Interviewer: The target is the transcription termination/antitermination protein NusG from Thermoanaerobacteraceae, with the sequence MSEVQELTKTKEKPLWYVVFTYHNAEKRVEEHINSLAKTEKYDGLIIKAEVPVQKRTVSRRGKIKEIEEKIFPGYVFVKAVMTPEVMAAIRRINGVAHFVGGGNEPVPITPEEVKRARIQDDLSEEFKAGDTVMITDGPFENFIGKIIKIEGRKINIALSLFDREMGIDFSPEQIMKIQ

The starting minibinder is SYSPEMEKLIAKYAPIYEAAVKDVKAELGGDVEDSEIDENLIGDFVEMKYAKDLPIMDRIEHATGVVELLRRLNA

Computed backbone of the complex, before any changes:
Amino acid sequence: MSEVQELTKTKEKPLWYVVFTYHNAEKRVEEHINSLAKTEKYDGLIIKAEVPVQKRTVSRRGKIKEIEEKIFPGYVFVKAVMTPEVMAAIRRINGVAHFVGGGNEPVPITPEEVKRARIQDDLSEEFKAGDTVMITDGPFENFIGKIIKIEGRKINIALSLFDREMGIDFSPEQIMKIQ
Amino acid sequence: SYSPEMEKLIAKYAPIYEAAVKDVKAELGGDVEDSEIDENLIGDFVEMKYAKDLPIMDRIEHATGVVELLRRLNA
């Protein structure tokens, strides 16, 4: 009797957080977090880090040059499931000063704030075909299914309804991975 | 006179800039030129003290805006 209850209790959805870094450490911290994301230990827990940049054109001695500027100097954006282990791993990276907001517990930025951050919230790093997910909103709330395919922000999920398997489209906000 | 871009920065951030710079100078314990102030320390004061009641992206925008003002005044 290993319980479906344990699967339905895991609502660990990756969210975006912000880290303040010491002088000029943003790219080093970004690289370190992204390397952690590739390890087995943090697979599915640390998704990615990003330092948002914008391109600006300048003229130097009559020549046109394109440079990159950090949009938010000193800050690194991190998509992760913020468990105590993930929090500690990020805090111990050389160059990390603290998480922005939340005192002892980091506070994620809202979906509206994600847009303001000008970061790439790429679903292919979070969801892939074959993933098992639970529906968290709408008429199919608490149903479990498998991702068939992902097209932009449209996630097609196989659900078993009345002894038939049906592909139904969901948005990323309506689902969470359970495995 | 200042450029229009600079005047927008001054209008938006000058009060917070003045308070944060004053606090940083007091923390450093002496006469410190604005050009000698660590940008990260300014940003930290703004984010944690002067913008702490704002949503996170508003905090970050205030901190980076004050730091940008500092950089331009010292350029």

Designer: All structures and changes in binding here are computed, and none is confirmed by measurement.

Interviewer: Assess whether N to E at binder position 40 damages binding.

Designer: It doesn't; predicted binding is stable. In the binder's second helix, N40 rests against the target's F20 and H23. Glutamate instead touches the target's Y22 and hydrogen-bonds to its H23 backbone, while binder E47 gains a hydrogen bond to target Y75. The exchange seems even, and the starting design remains the reference.

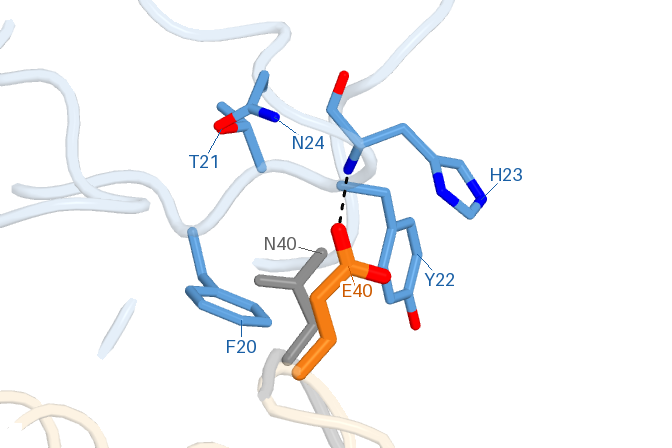
N to E at position 40 near target F20, Y22 and H23, with the old side chain gray, the new one orange and target residues blue. Here and below, any dashes link polar atoms that lie close in one sampled model; the description keeps to bonds found in a majority of the models.

Interviewer: Is E to Q at position 61 a help, a hindrance or neither?

Designer: A hindrance, by prediction. E61, in the binder's third helix, forms a salt bridge with target R116. Glutamine keeps a hydrogen bond there but has no charge, which probably explains the loss, even though binder E47 again bonds to target Y75.

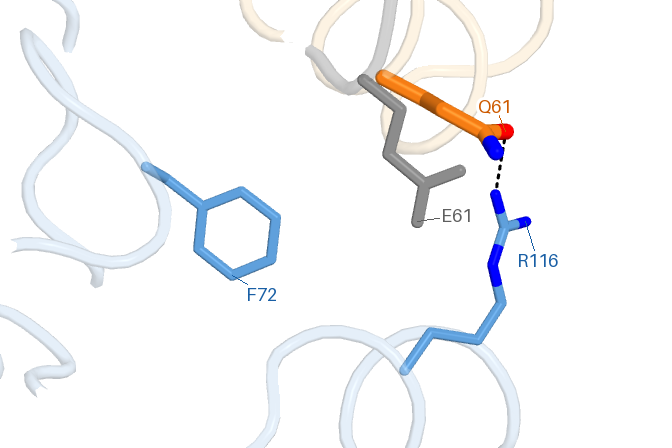
E to Q at position 61, with target F72 and R116.

Interviewer: How would you describe the impact of P to K at position 55?

Designer: Negative, in the prediction. This binder loop residue only grazes target E113 as either proline or lysine, so contacts don't explain it. Proline's rigidity may help position the start of the third helix.

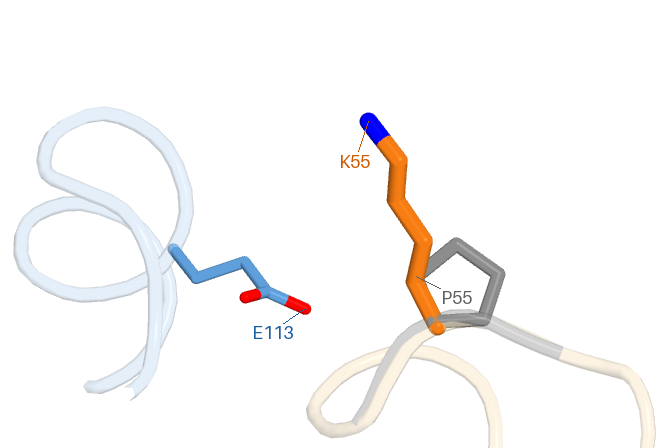
P to K at position 55, with target E113.

Interviewer: True or false: I to W at position 56 with M to E at position 57 would favor binding.

Designer: False; predicted binding is far weaker. In the reference, binder I56 lies against the target's V100, V107 and I109, and binder M57 against its F72, F77, E113, R116 and A117. Both backbones hydrogen-bond to target E113. This candidate cannot be placed reliably. Bulk and charge could each disturb that largely oily patch, but their effects aren't separated here.

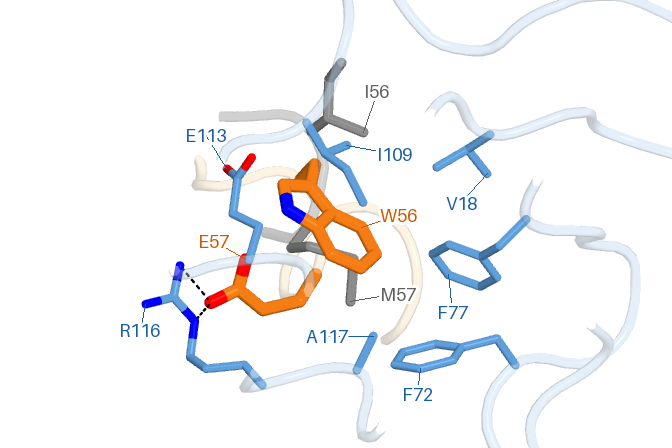
I to W at position 56 and M to E at position 57, with target F72, F77, I109 and E113.

Interviewer: Assess whether P to V at position 55 damages binding.

Designer: It does; predicted binding suffers badly, leaving no dependable bound arrangement. Proline makes so little contact with target E113 that I suspect the binder's shape. Valine, like lysine, lacks the ring that restrains the backbone.

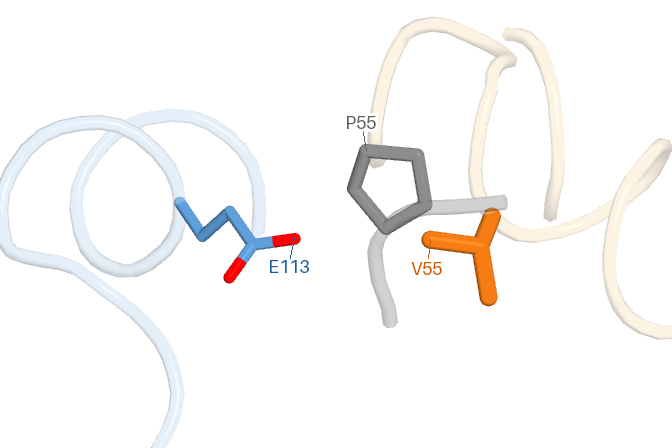
P to V at position 55, laid onto the reference's pose, with target E113.

Interviewer: What is your verdict on M to F at position 57 with D to P at position 58?

Designer: A large predicted hindrance, and the binder's placement becomes uncertain. A rigid ring replaces the flexible methionine beside target F72 and F77. Proline removes binder D58's salt bridge to target R116 and may alter the helix. Either substitution could be responsible.

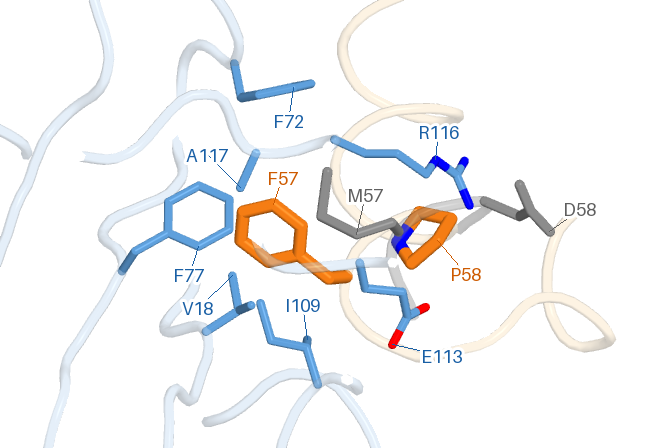
M to F at position 57 and D to P at position 58, laid onto the reference's pose, with target F72, F77 and R116.

Interviewer: What impact do you expect from I to R at position 56 with E to Y at position 61?

Designer: Strongly negative, according to a prediction that yields no trustworthy pose. Arginine brings charge to a position that faces the target's valines and isoleucine, while tyrosine gives up the salt bridge to target R116. I can't divide the blame.

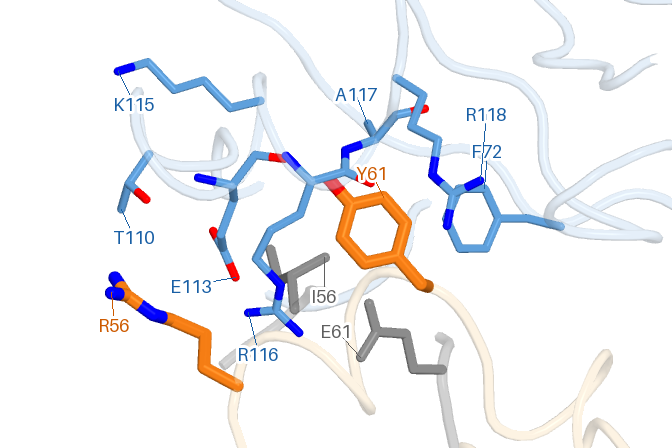
I to R at position 56 and E to Y at position 61, laid onto the reference's pose, with target F72, E113 and R116.

Interviewer: True or false: I to Q at position 56 would favor binding.

Designer: False; it is predicted to disfavor binding. Glutamine still reaches the target's V100, V107 and I109 and adds a hydrogen bond to the V107 backbone, but the binder's backbone bond to target E113 disappears. A polar amide probably suits these nonpolar neighbors less well than isoleucine.

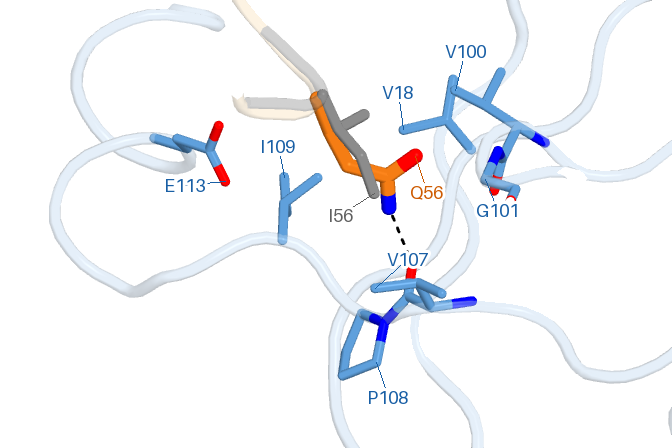
I to Q at position 56, with target V100, V107, I109 and E113.

Interviewer: Assess whether I to A at position 60 damages binding.

Designer: It does; computed binding falls sharply, with no reliable placement. From the binder's third helix, I60 meets the target's V18, F72 and Y75. Alanine's lone methyl group is probably too small to fill that hydrophobic space.

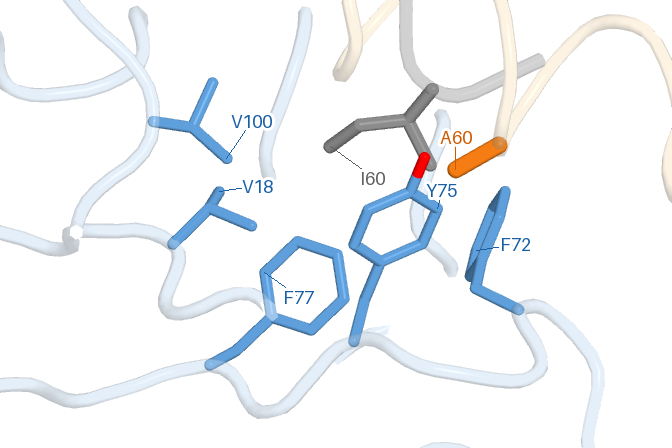
I to A at position 60, with target V18, F72 and Y75.

Interviewer: Is N to Q at position 40 with M to D at position 57 a help, a hindrance or neither?

Designer: A severe hindrance in the prediction, which leaves the pose unresolved. Glutamine lengthens the side chain by target F20 and H23. Aspartate puts a short acid where methionine meets the target's aromatic rings and acidic E113. That looks the harsher substitution, though this candidate doesn't isolate it.

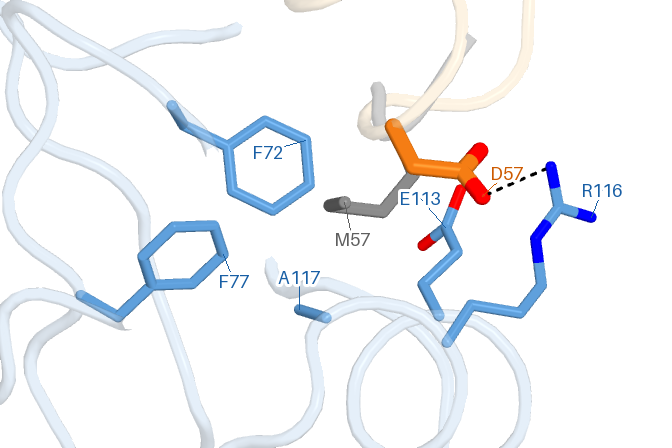
M to D at position 57, with target F72, F77 and E113.

Interviewer: How would you describe the impact of M to S at position 57?

Designer: Very negative, as predicted, and again without a credible pose. This time the methionine's replacement alone is enough. Serine is short and polar, so it presumably cannot cover the target surface running from F72 and F77 to A117.

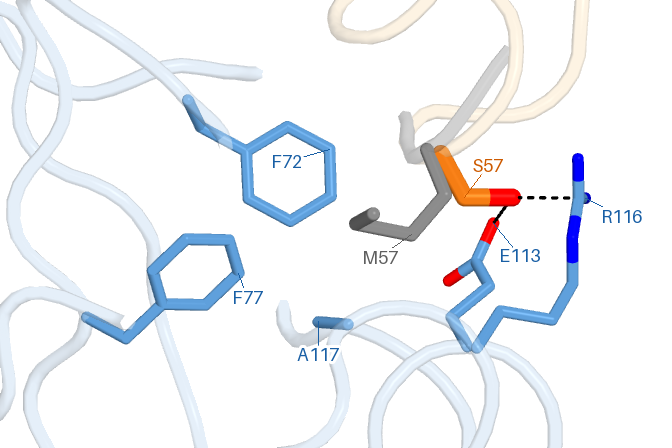
M to S at position 57, with target F72, F77 and A117.

Interviewer: True or false: E to M at position 47 would favor binding.

Designer: False; modelled binding weakens. Binder E47, in the second helix, touches target V100. Methionine keeps that contact and adds target Y75, but binder M48 loses target H98 and binder I56 loses target V100. The local gain seems to come at its neighbors' expense.

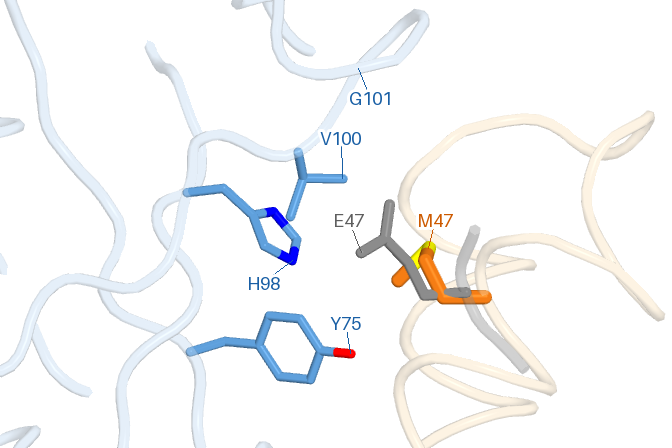
E to M at position 47, with target Y75, H98 and V100.

Interviewer: Assess whether I to W at position 56, by itself, damages binding.

Designer: It does; predicted binding suffers greatly, and the pose is uncertain. So tryptophan is harmful even with binder M57 intact. It is hydrophobic, but probably too large for the space isoleucine occupies among the target's V100, V107 and I109.

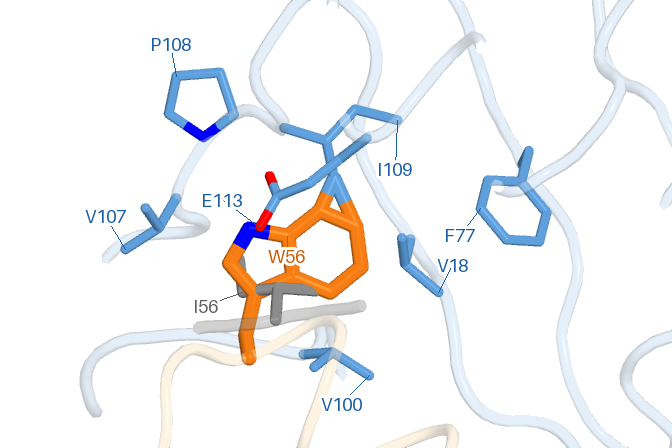
I to W at position 56, with target V100, V107 and I109.

Interviewer: What is your verdict on D to E at position 44?

Designer: A predicted help. In the binder's second helix, D44 touches target F20 and hydrogen-bonds to target H98. Glutamate keeps both interactions and also lies against H98, plausibly through its longer reach. Binder E47 now touches the target's Y75 and H98 and hydrogen-bonds to Y75, though that bond has appeared before without a benefit. This candidate becomes the reference.

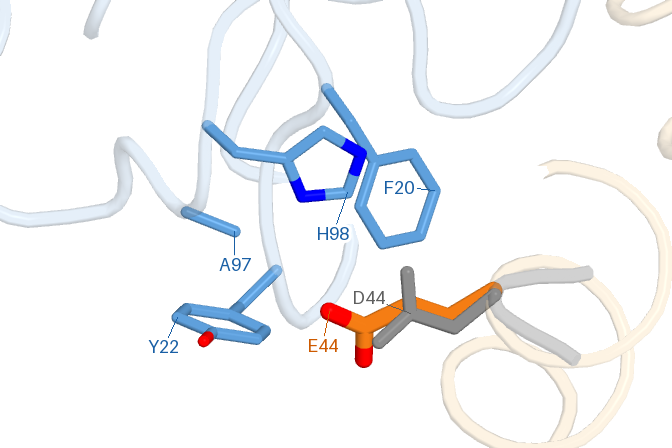
D to E at position 44, with target F20 and H98.

Interviewer: How would you describe the impact of I to M at position 56 with E to Q at position 61?

Designer: Heavily negative in the prediction. Methionine keeps isoleucine's hydrophobic partners and adds target V18, but the backbone bond to target E113 goes. Glutamine again reduces the salt bridge with target R116 to a hydrogen bond. New contacts from the binder's D38, R59 and I60 to the target's H23, G101 and V100, respectively, don't compensate. The glutamine is unfavorable alone in the starting design, but methionine's share is unknown.

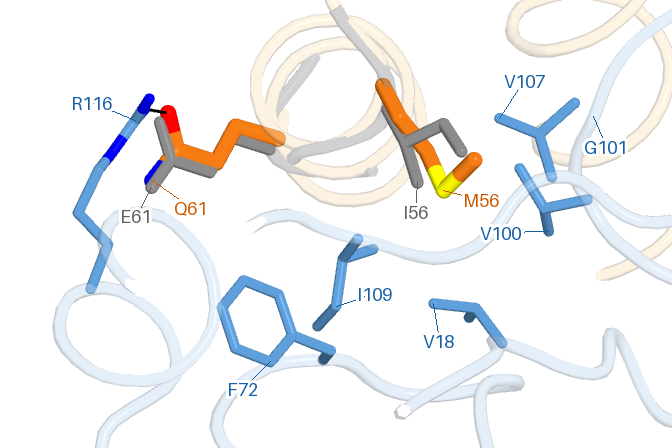
I to M at position 56 and E to Q at position 61, with target V18, V100, I109 and R116.

Interviewer: True or false: E to Y at position 44 with I to V at position 60 would favor binding.

Designer: True, by prediction. Tyrosine stays against target H98, giving up the hydrogen bond and the contact with target F20. Valine keeps the target's F72 and Y75 but loses V18. Meanwhile, binder D38 gains a hydrogen bond to target H23, and binder N40 gains one to the target's T21 backbone. The binder may be seating better overall, though neither substitution can take the credit alone. Both carry forward into the new reference.

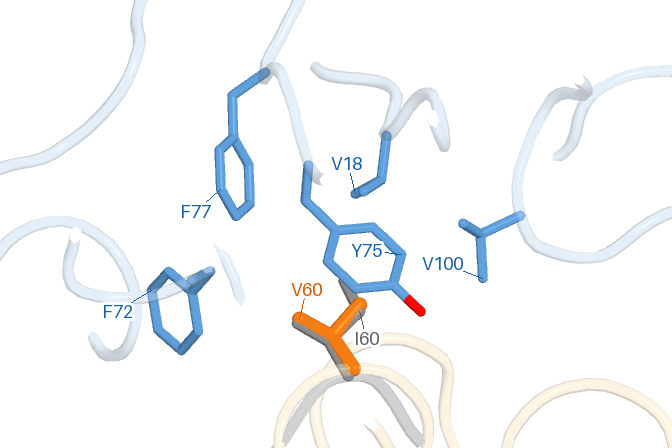
I to V at position 60, with target V18, F72 and Y75.

Interviewer: Assess whether N to Y at position 40 with I to T at position 56 damages binding.

Designer: It does; predicted binding drops steeply. Tyrosine still touches the target's F20, Y22 and H23, but loses asparagine's hydrogen bonds to target T21 and H23. The smaller, more polar threonine keeps the backbone bond to target E113 but no longer reaches target G101 or V107. Binder E47 also loses its packing against target H98, and binder T64 loses target P73 and Y75. Both substitutions may contribute.

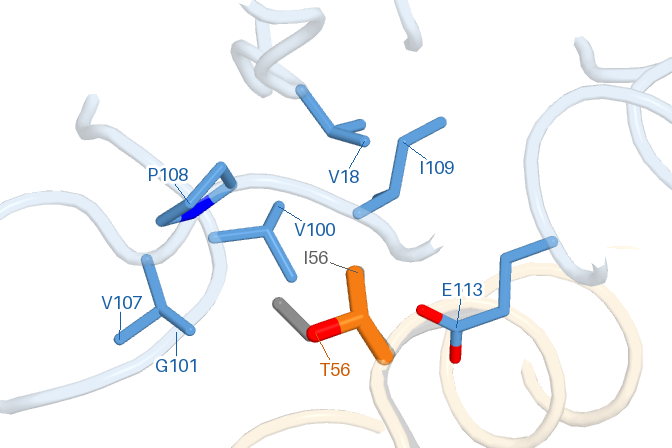
I to T at position 56, with target V100, G101, V107 and E113.

Interviewer: Which design comes out best?

Designer: The one with Y44 and V60, predicted to bind far better than the start, with a confidently modelled interface: SYSPEMEKLIAKYAPIYEAAVKDVKAELGGDVEDSEIDENLIGYFVEMKYAKDLPIMDRVEHATGVVELLRRLNA

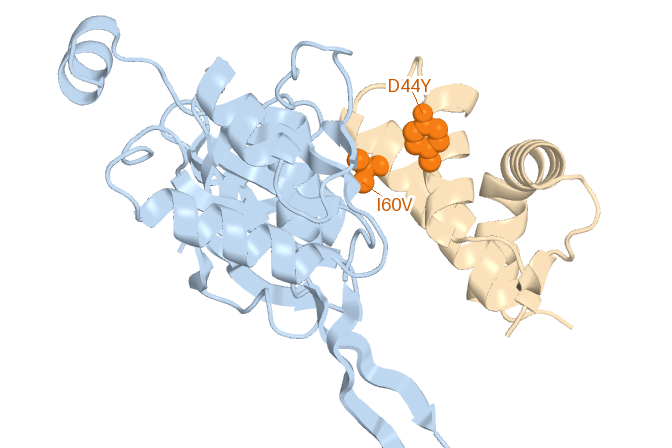
The final complex, with the target pale blue, the binder pale orange and the side chains that differ from the start as orange spheres.

Interviewer: What does this target want from a binder?

Designer: The predictions favor well-fitted hydrophobic side chains on the binder's third helix. That means isoleucine at 56 against the target's V100, V107 and I109, and methionine at 57 against its F72 and F77, with both backbones bonded to its E113. Position 60 needs some bulk against target F72 and Y75: isoleucine or, alongside Y44, valine. Acids at 58 and 61 pair with target R116, although only 61 is tested alone, and proline is preferred at 55.

On the binder's second helix, the predictions favor a side chain longer than aspartate at 44, lying against target H98, and glutamate at 47, bonding to target Y75 and H98. Asparagine at 40 supplies hydrogen bonds around target H23, and glutamate is tolerated there in the starting design.

They disfavor oversized or polar residues at 56, a small polar one at 57, alanine at 60, methionine at 47, and losing the proline at 55 or the charge at 61.